# Mutating a minibinder against stage II sporulation protein AA

The target was stage II sporulation protein AA (anti-sigma F factor antagonist) from Geodermatophilaceae.

Target sequence: MDETTAPRAQGGTGQEHGTGGTTEVTTALEGDVATLTVTGELTEEARRPLVRTMTDLLLAEPGLRRVRLDTRAVSYVNSAGMAVLVQLQKLGQPRGVELVLVAPPAAVARPLQLSGLWLRFPVEE

Starting binder: LRIRDRIERQLRRLRRIFSRYDDDDDDDVANLFKLFKMYFREHASGSGGGFDKKTVIDIFDFFIELARDLGFKNYEELSRELYEARDKFLRELE

Backbone model:
Amino acid sequence: MDETTAPRAQGGTGQEHGTGGTTEVTTALEGDVATLTVTGELTEEARRPLVRTMTDLLLAEPGLRRVRLDTRAVSYVNSAGMAVLVQLQKLGQPRGVELVLVAPPAAVARPLQLSGLWLRFPVEE
Amino acid sequence: LRIRDRIERQLRRLRRIFSRYDDDDDDDVANLFKLFKMYFREHASGSGGGFDKKTVIDIFDFFIELARDLGFKNYEELSRELYEARDKFLRELE
Repeated sequence: MDETTAPRAQGGTGQEHGTGGTTEVTTALEGDVATLTVTGELTEEARRPLVRTMTDLLLAEPGLRRVRLDTRAVSYVNSAGMAVLVQLQKLGQPRGVELVLVAPPAAVARPLQLSGLWLRFPVEE
Repeated sequence: LRIRDRIERQLRRLRRIFSRYDDDDDDDVANLFKLFKMYFREHASGSGGGFDKKTVIDIFDFFIELARDLGFKNYEELSRELYEARDKFLRELE
């Protein structure tokens, strides 16, 4: 509650917006492939929007075969975020829906490689 | 044959449990039940004749965790009922 050890707030520009840490998920569907675009950070805060989006897709699209997770705009991943990726993969498994990472940047790829999870995920460009 | 009847009995039990937590403003509970039903049936058809004890535990634990992760406001009560349903199913598998 008293966490003001180094208050160097000078105010941001309106363009960068001052809250940070917001995770946004958008969805596009083309045929039997859905693309989920993630912007921001892959942390515990990403769990609910991603899990809800995935479950909604699974229920709404009986013909779904693949979910492409576009992480190009992801700036940070921690252990909770990696667990979210595994959870999304497990959500697709009963239906044979494959989760694929699209062009993961170093911010995503490196933590997965260091944690030993990299090989779990198909990758495409 | 006999396992199919047990599966449908479990799904009826689960429907009763989930219906107690259904919210008019929120489809999360209904959607979780639809996924649970889909996953349960897909696993049963692939098994051909049986759920072993580990599979029952894994399915129930996965969906209890999912209810937590989706932020169900009645999670504590729902999870308790789902654990009870899991344990009852395990006893019926003998």

All structures and mutational effects described here were computed, and none was measured experimentally.

## L35Y

The L35Y mutation, in the binder's second helix, was predicted to destabilize the complex severely. The leucine had rested against target T55 and L59, whereas the mutant could not be placed reliably on the target. A bulky ring with a polar hydroxyl probably suited this largely nonpolar spot poorly.

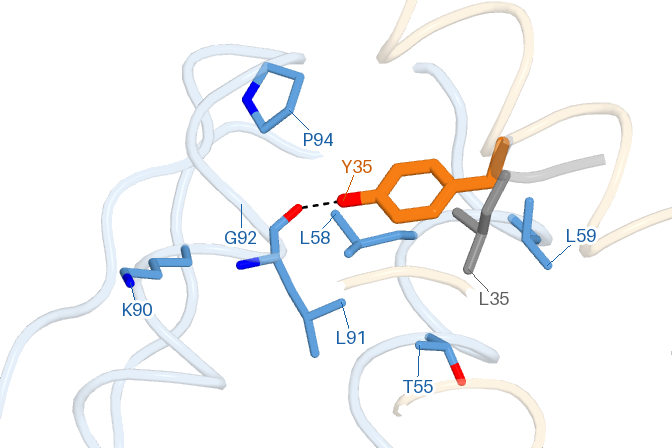
L35Y near target T55, L59 and L91, with the old side chain in gray, the new one in orange and target residues in blue. In every panel, a dashed line is a polar contact in that particular model; a bond that most other predictions lack is treated as absent in the text.

## G71Q

G71Q, in a binder loop, left predicted affinity essentially unchanged. The glycine had grazed target R48, and the glutamine only brushed target E44. New contacts elsewhere, including a salt bridge from binder D26 to target R48, brought no net benefit, and the starting design remained the running best.

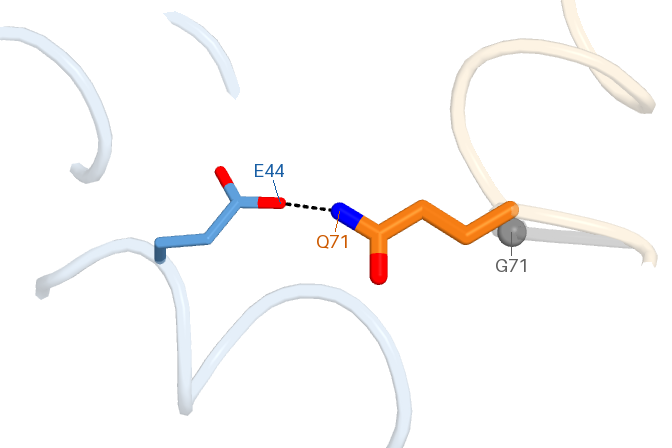
G71Q beside target E44, with the old binder laid onto the new pose.

## M38K

With M38K in helix 2, the modelled interface deteriorated sharply. Methionine had lain against target L59 and R95, but the lysine mutant had no dependable binding mode. Placing a positive charge between a leucine and an arginine was a likely cause.

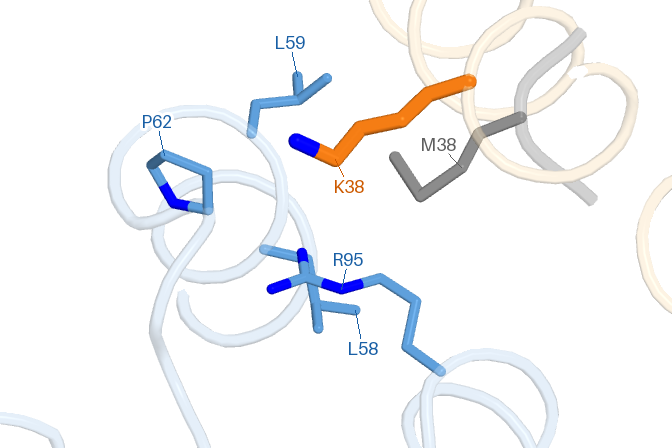
M38K with target L58, L59, P62 and R95.

## L35A, L66I and L70K

Predicted affinity fell when L35A in helix 2 was combined with L66I and L70K in helix 3. The original leucines had covered target T55 and L59, L91, and V51 and R52, respectively. The mutant's placement was uncertain, and the effects of lost bulk, altered branching and added charge could not be separated.

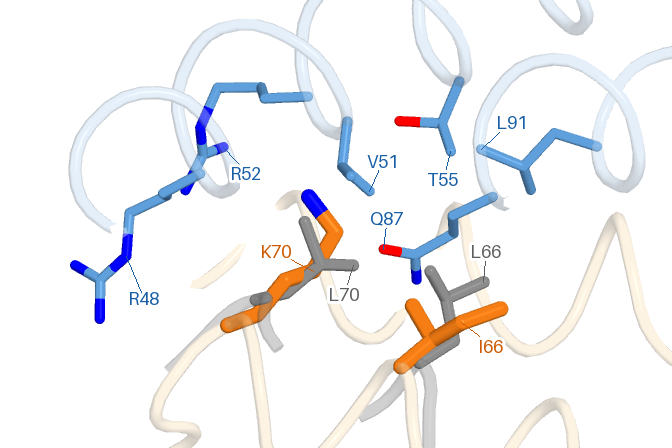
L66I and L70K near target V51, R52 and L91, with the mutant laid onto the earlier design's pose.

## Y39D

Y39D, in helix 2, was predicted to be harmful. The tyrosine had leaned on target P94, and the aspartate mutant found no convincing pose. Aromatic rings pair well with proline, and a short, charged side chain presumably could not supply that surface.

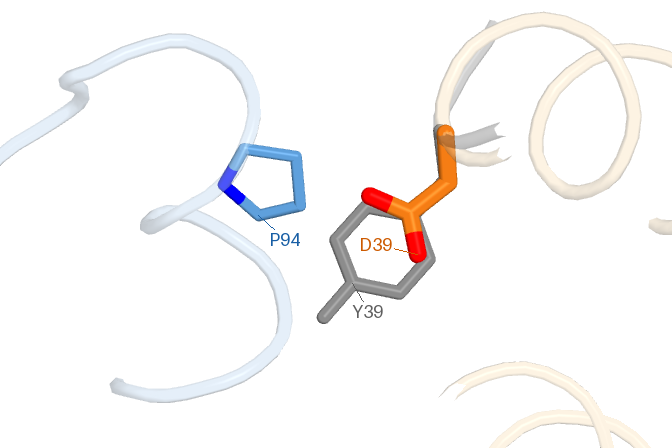
Y39D beside target P94, with the mutant laid onto the earlier design's pose.

## D69E

The conservative helix 3 mutation D69E lowered predicted affinity. Aspartate had sat against target R47 and hydrogen-bonded to target Q87, while glutamate left the complex poorly defined. Since the charge was preserved, side-chain length seemed to matter here.

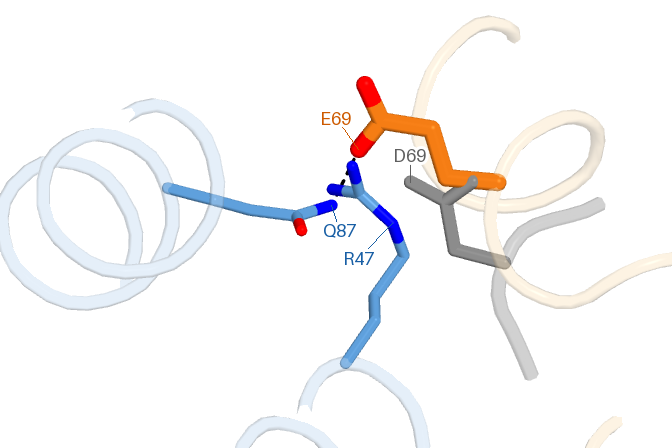
D69E with target R47 and Q87.

## R13D, R15V and D24E

Combining R13D and R15V in helix 1 with D24E in the following loop improved the modelled interface greatly. None of these positions touched the target consistently, before or after. Elsewhere, binder D26 gained a salt bridge to target R48, D28 settled against target R52, and N31 hydrogen-bonded to target D56.

Those contacts were an incomplete explanation, since the D26 and N31 interactions had also appeared with G71Q. A more negative binder may have better complemented the arginine-rich site, although no single mutation could be credited. This mutant became the running best.

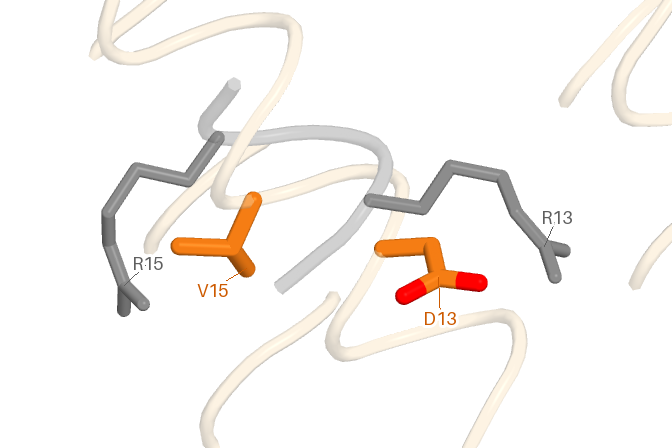
R13D and R15V, with the old binder laid onto the new pose and no target residue close enough to draw.

## H43L

Predicted affinity rose with H43L in helix 2. The histidine had hydrogen-bonded to the backbone of target P94, yet the leucine made no persistent target contact. Meanwhile, binder N31 gained contact with target R52, and M38 with target L59. The benefit may have been indirect, through a better-seated helix. H43L was carried forward in the new running best.

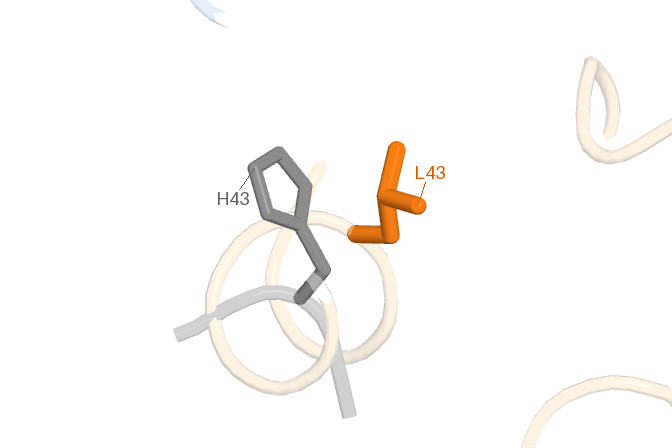
H43L, with the old binder laid onto the new pose and no target residue near enough to show.

## M38V

M38V was predicted to be harmless, though no improvement. Valine only skimmed target L59 and R95, where methionine had made fuller contact, and binder N31 gained a hydrogen bond to target T55. Together with M38K, this suggested that the position tolerated lost bulk better than a positive charge. The running best kept methionine.

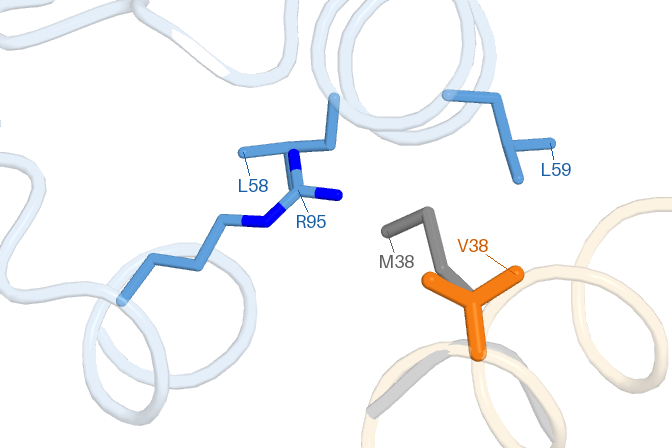
M38V with target L58, L59 and R95.

## K34E, F62Y and L70Q

The mutant carrying K34E in helix 2 with F62Y and L70Q in helix 3 was predicted to destabilize the complex strongly. Glutamate preserved the lysine's contact with target L59. Phenylalanine had spanned target Q87, K90 and L91, but tyrosine retained only K90.

In the running best, binder L70 lay along target R47 and R48, with a backbone hydrogen bond to R48. Glutamine kept that bond, added another to R48, and touched target R47 and V51. The extra hydrogen bonding may have been outweighed by lost nonpolar contact, though no mutation was isolated.

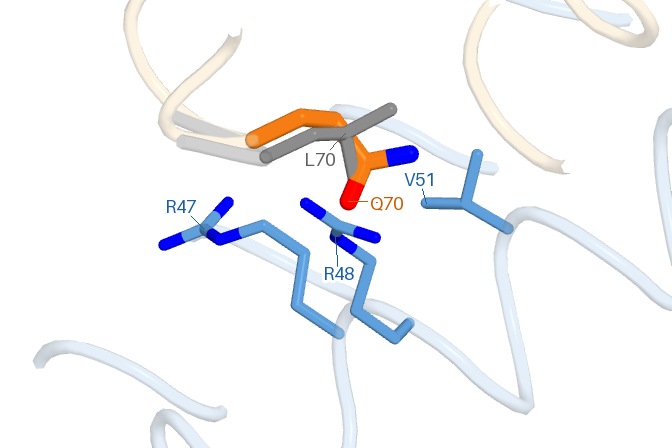
L70Q with target R47, R48 and V51.

## K34L, F62V and L66N

The modelled interface deteriorated with K34L, F62V and L66N together. Leucine at binder position 34 still met target L59, and valine at 62 kept target K90 and L91 but lost Q87. Binder L66 had nestled among target V51, Q87 and L91, which asparagine scarcely reached. Thinner hydrophobic coverage by helix 3 was a plausible cause.

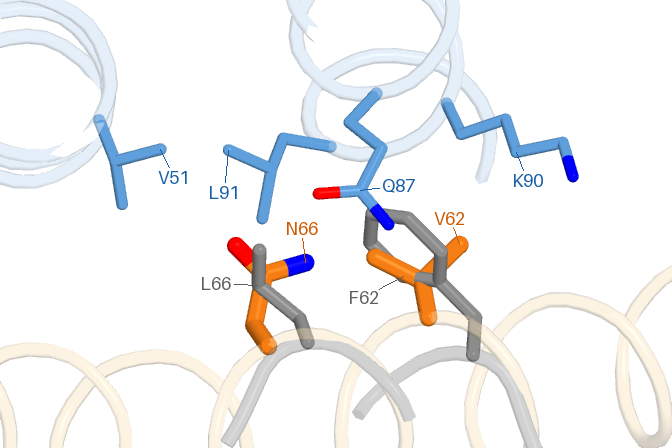
F62V and L66N with target V51, Q87, K90 and L91.

## E42D, F62D and L66Y

E42D in helix 2, combined with F62D and L66Y, reduced predicted affinity. Shortening binder E42 removed its salt bridge to target R95. Aspartate at 62 formed a salt bridge with target K90 but gave up Q87 and L91. Tyrosine at 66 lay against target Q87 and L91 and hydrogen-bonded to their backbones, but lost V51. Binder M38 also left target L59. The new polar interactions apparently did not repay these combined losses.

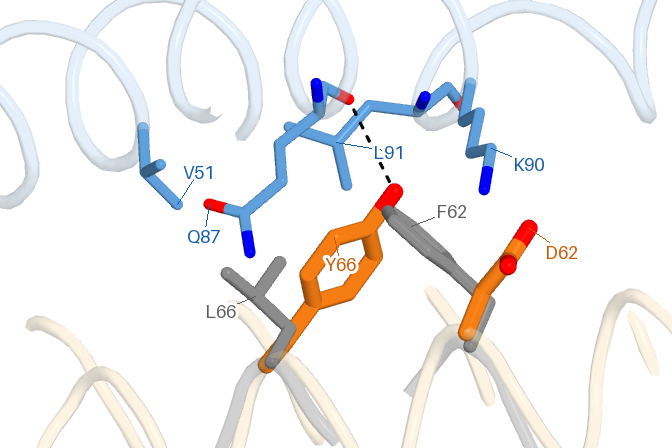
L66Y and F62D with target V51, Q87, K90 and L91.

## F62W

F62W made no appreciable difference to predicted affinity. Of the phenylalanine's target partners, tryptophan kept only L91, while binder N31 shifted from target R52 to L59. A large hydrophobic ring against L91 may have been sufficient. The running best retained phenylalanine.

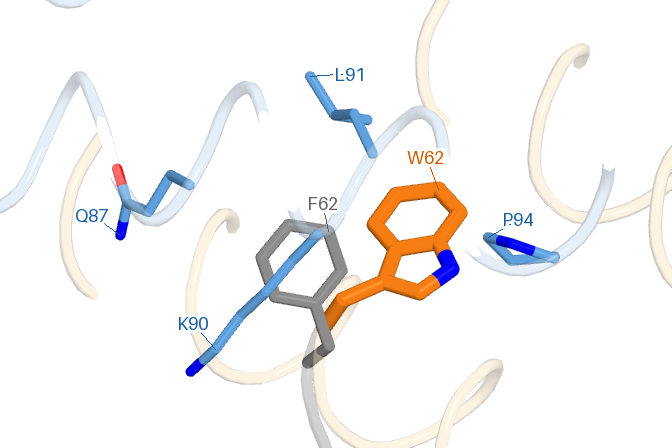
F62W with target Q87, K90, L91 and P94.

## D28E

The modelled interface held steady with D28E in helix 2, which was not adopted. Like aspartate, glutamate formed salt bridges with target R48 and R52, and it also lay along R52. In contrast to binder position 69, this site accepted either acid, perhaps because the flexible arginines could adjust.

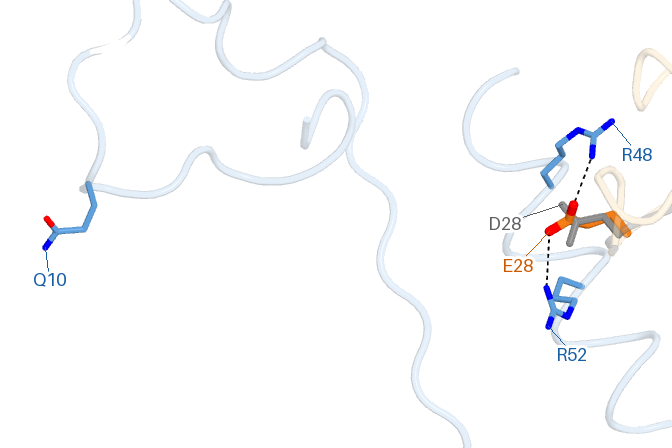
D28E with target Q10, R48 and R52.

## L66A

Predicted affinity dropped steeply with L66A. Leucine had filled the space between target V51, Q87 and L91, and the alanine mutant could not be positioned with confidence. A methyl group was probably too small for that patch. This single mutation showed the importance of L66, which the earlier combinations had only suggested.

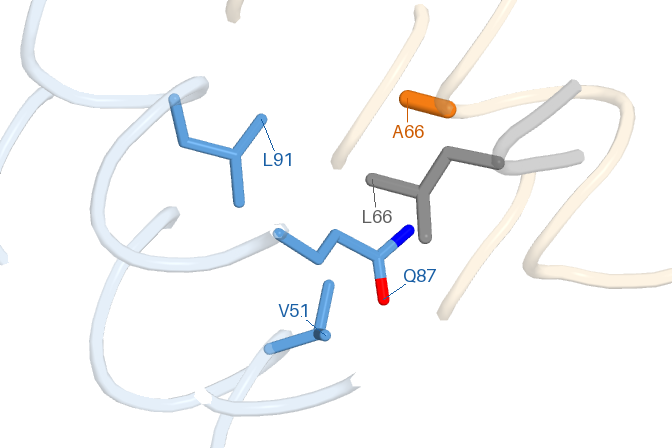
L66A with target V51, Q87 and L91.

## D26P

D26P, in the loop before helix 2, was predicted to be very harmful. The aspartate's salt bridge to target R48 vanished, and proline made no lasting contact. Binder D28, N31 and F62 also lost packing against target R48, R52 and Q87, respectively, although N31 gained L59. Both the missing charge and a constrained loop backbone could have contributed.

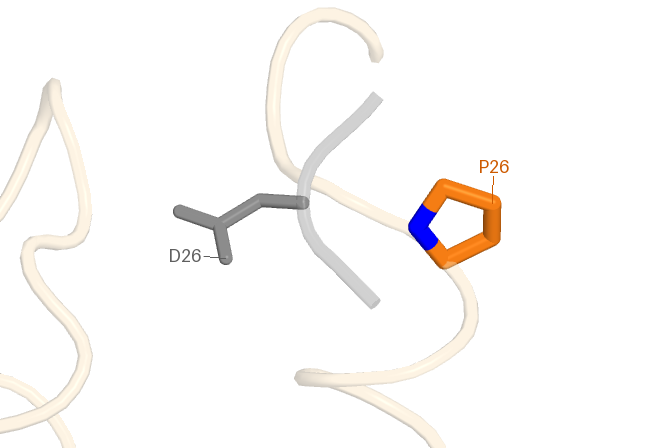
D26P, with the old binder laid onto the new pose and no target residue within drawing range.

## D25P, D28S and L70E

A large fall in predicted affinity followed the loop mutation D25P combined with D28S and L70E. Binder position 25 had no stable target contact in either form. Serine at 28 lost the salt bridges to target R48 and R52. Glutamate at 70 kept the backbone hydrogen bond and formed a salt bridge with R48, but gave up the leucine's packing along target R47 and R48. The relocated charge seemingly could not compensate, though the proline may also have mattered.

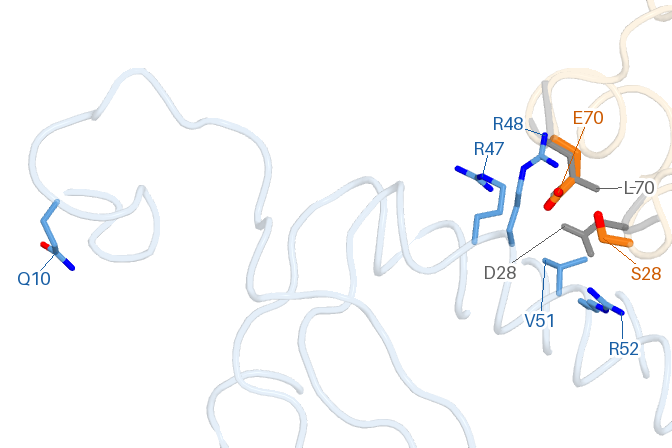
L70E and D28S with target Q10, R47, R48, V51 and R52.

## D26E, D28F and L70F

Together, D26E, D28F and L70F were predicted to destabilize the complex. Glutamate at 26 preserved the salt bridge to target R48. Phenylalanine at 28 covered target R48, V51 and R52 at the expense of the aspartate's salt bridges. Phenylalanine at 70 met target R47, R48 and V51 but lost the backbone hydrogen bond. Farther away, binder M38 left target L59, and E42 lost its salt bridge to target R95. Added aromatic surface appeared a poor exchange for these interactions.

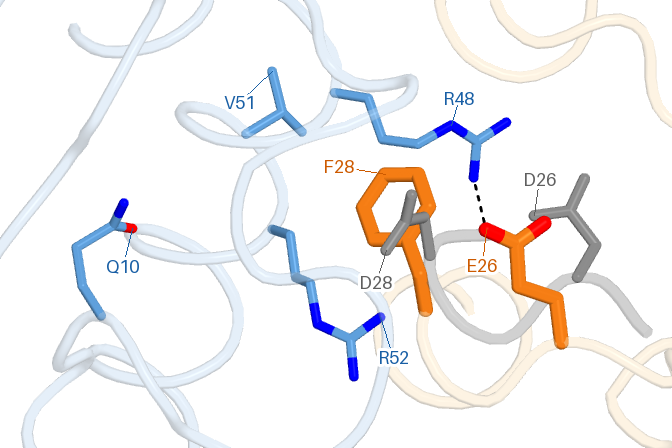
D28F and D26E with target Q10, R48, V51 and R52.

## M38V, D69H and L70Q

The modelled interface deteriorated markedly with M38V, D69H and L70Q. Valine again made only glancing contact with target L59 and R95. Histidine stayed against target R47 but lost the hydrogen bond to Q87. Glutamine touched and hydrogen-bonded to target R48, but the leucine's R47 contact and backbone bond were gone. Binder D28 and L66 also lost packing against target R48 and L91, respectively. Because M38V alone had been harmless, suspicion fell on the helix 3 mutations.

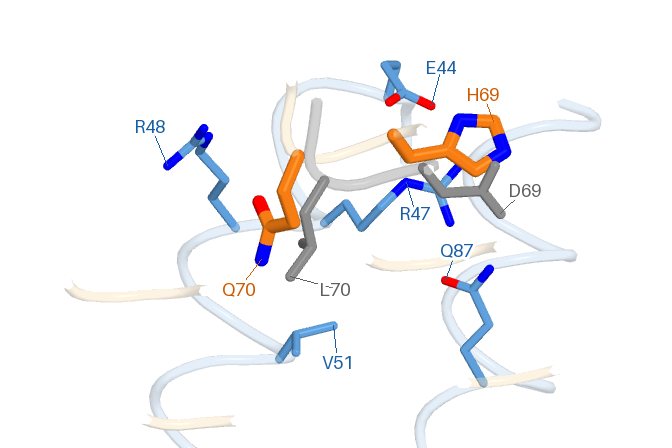
D69H and L70Q with target E44, R47, R48, V51 and Q87.

## The final design and the target's preferences

The best design overall carried R13D, R15V, D24E and H43L. It had a confidently modelled interface and much higher predicted affinity than the starting binder, although none of its mutated residues steadily touched the target.

Final binder: LRIRDRIERQLRDLVRIFSRYDDEDDDDVANLFKLFKMYFRELASGSGGGFDKKTVIDIFDFFIELARDLGFKNYEELSRELYEARDKFLRELE

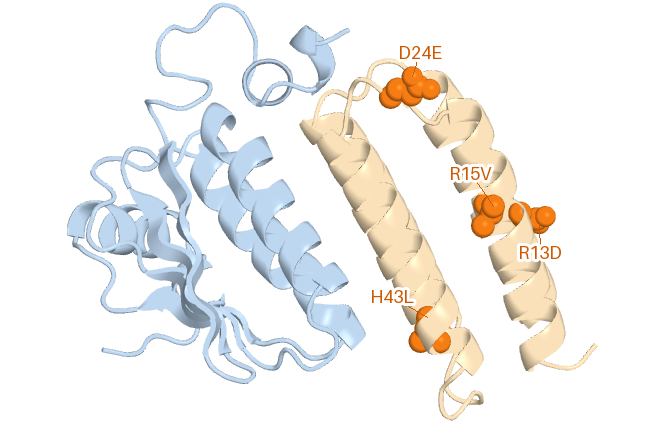
The final complex, with the target in pale blue, the binder in pale orange and side chains that differ from the start as orange spheres.

The predictions favored a hydrophobic center on binder helices 2 and 3. This meant leucine at 35 against target T55, L58 and L59, and leucine at 66 against target V51, Q87 and L91. It also included methionine or valine at 38 near target L59, tyrosine at 39 against target P94, and phenylalanine or tryptophan at 62 against target L91. Leucine at 70 was preferred, though it was replaced only in combinations.

Around that center, the models favored acids facing the target's arginines: binder D26 at R48, aspartate or glutamate at 28 between R48 and R52, and aspartate specifically at 69, beside R47 and Q87. Binder E42 paired with target R95, but its contribution was never isolated. Outside the direct contacts, leucine at 43 was favored, as was the set of mutations that made the binder more negative.

The predictions argued against tyrosine at 35, lysine at 38, aspartate at 39, alanine at 66, glutamate at 69 and proline at 26. Mutants that traded hydrophobic contact at 62, 66 or 70 for new hydrogen bonds or salt bridges were consistently predicted to bind less well.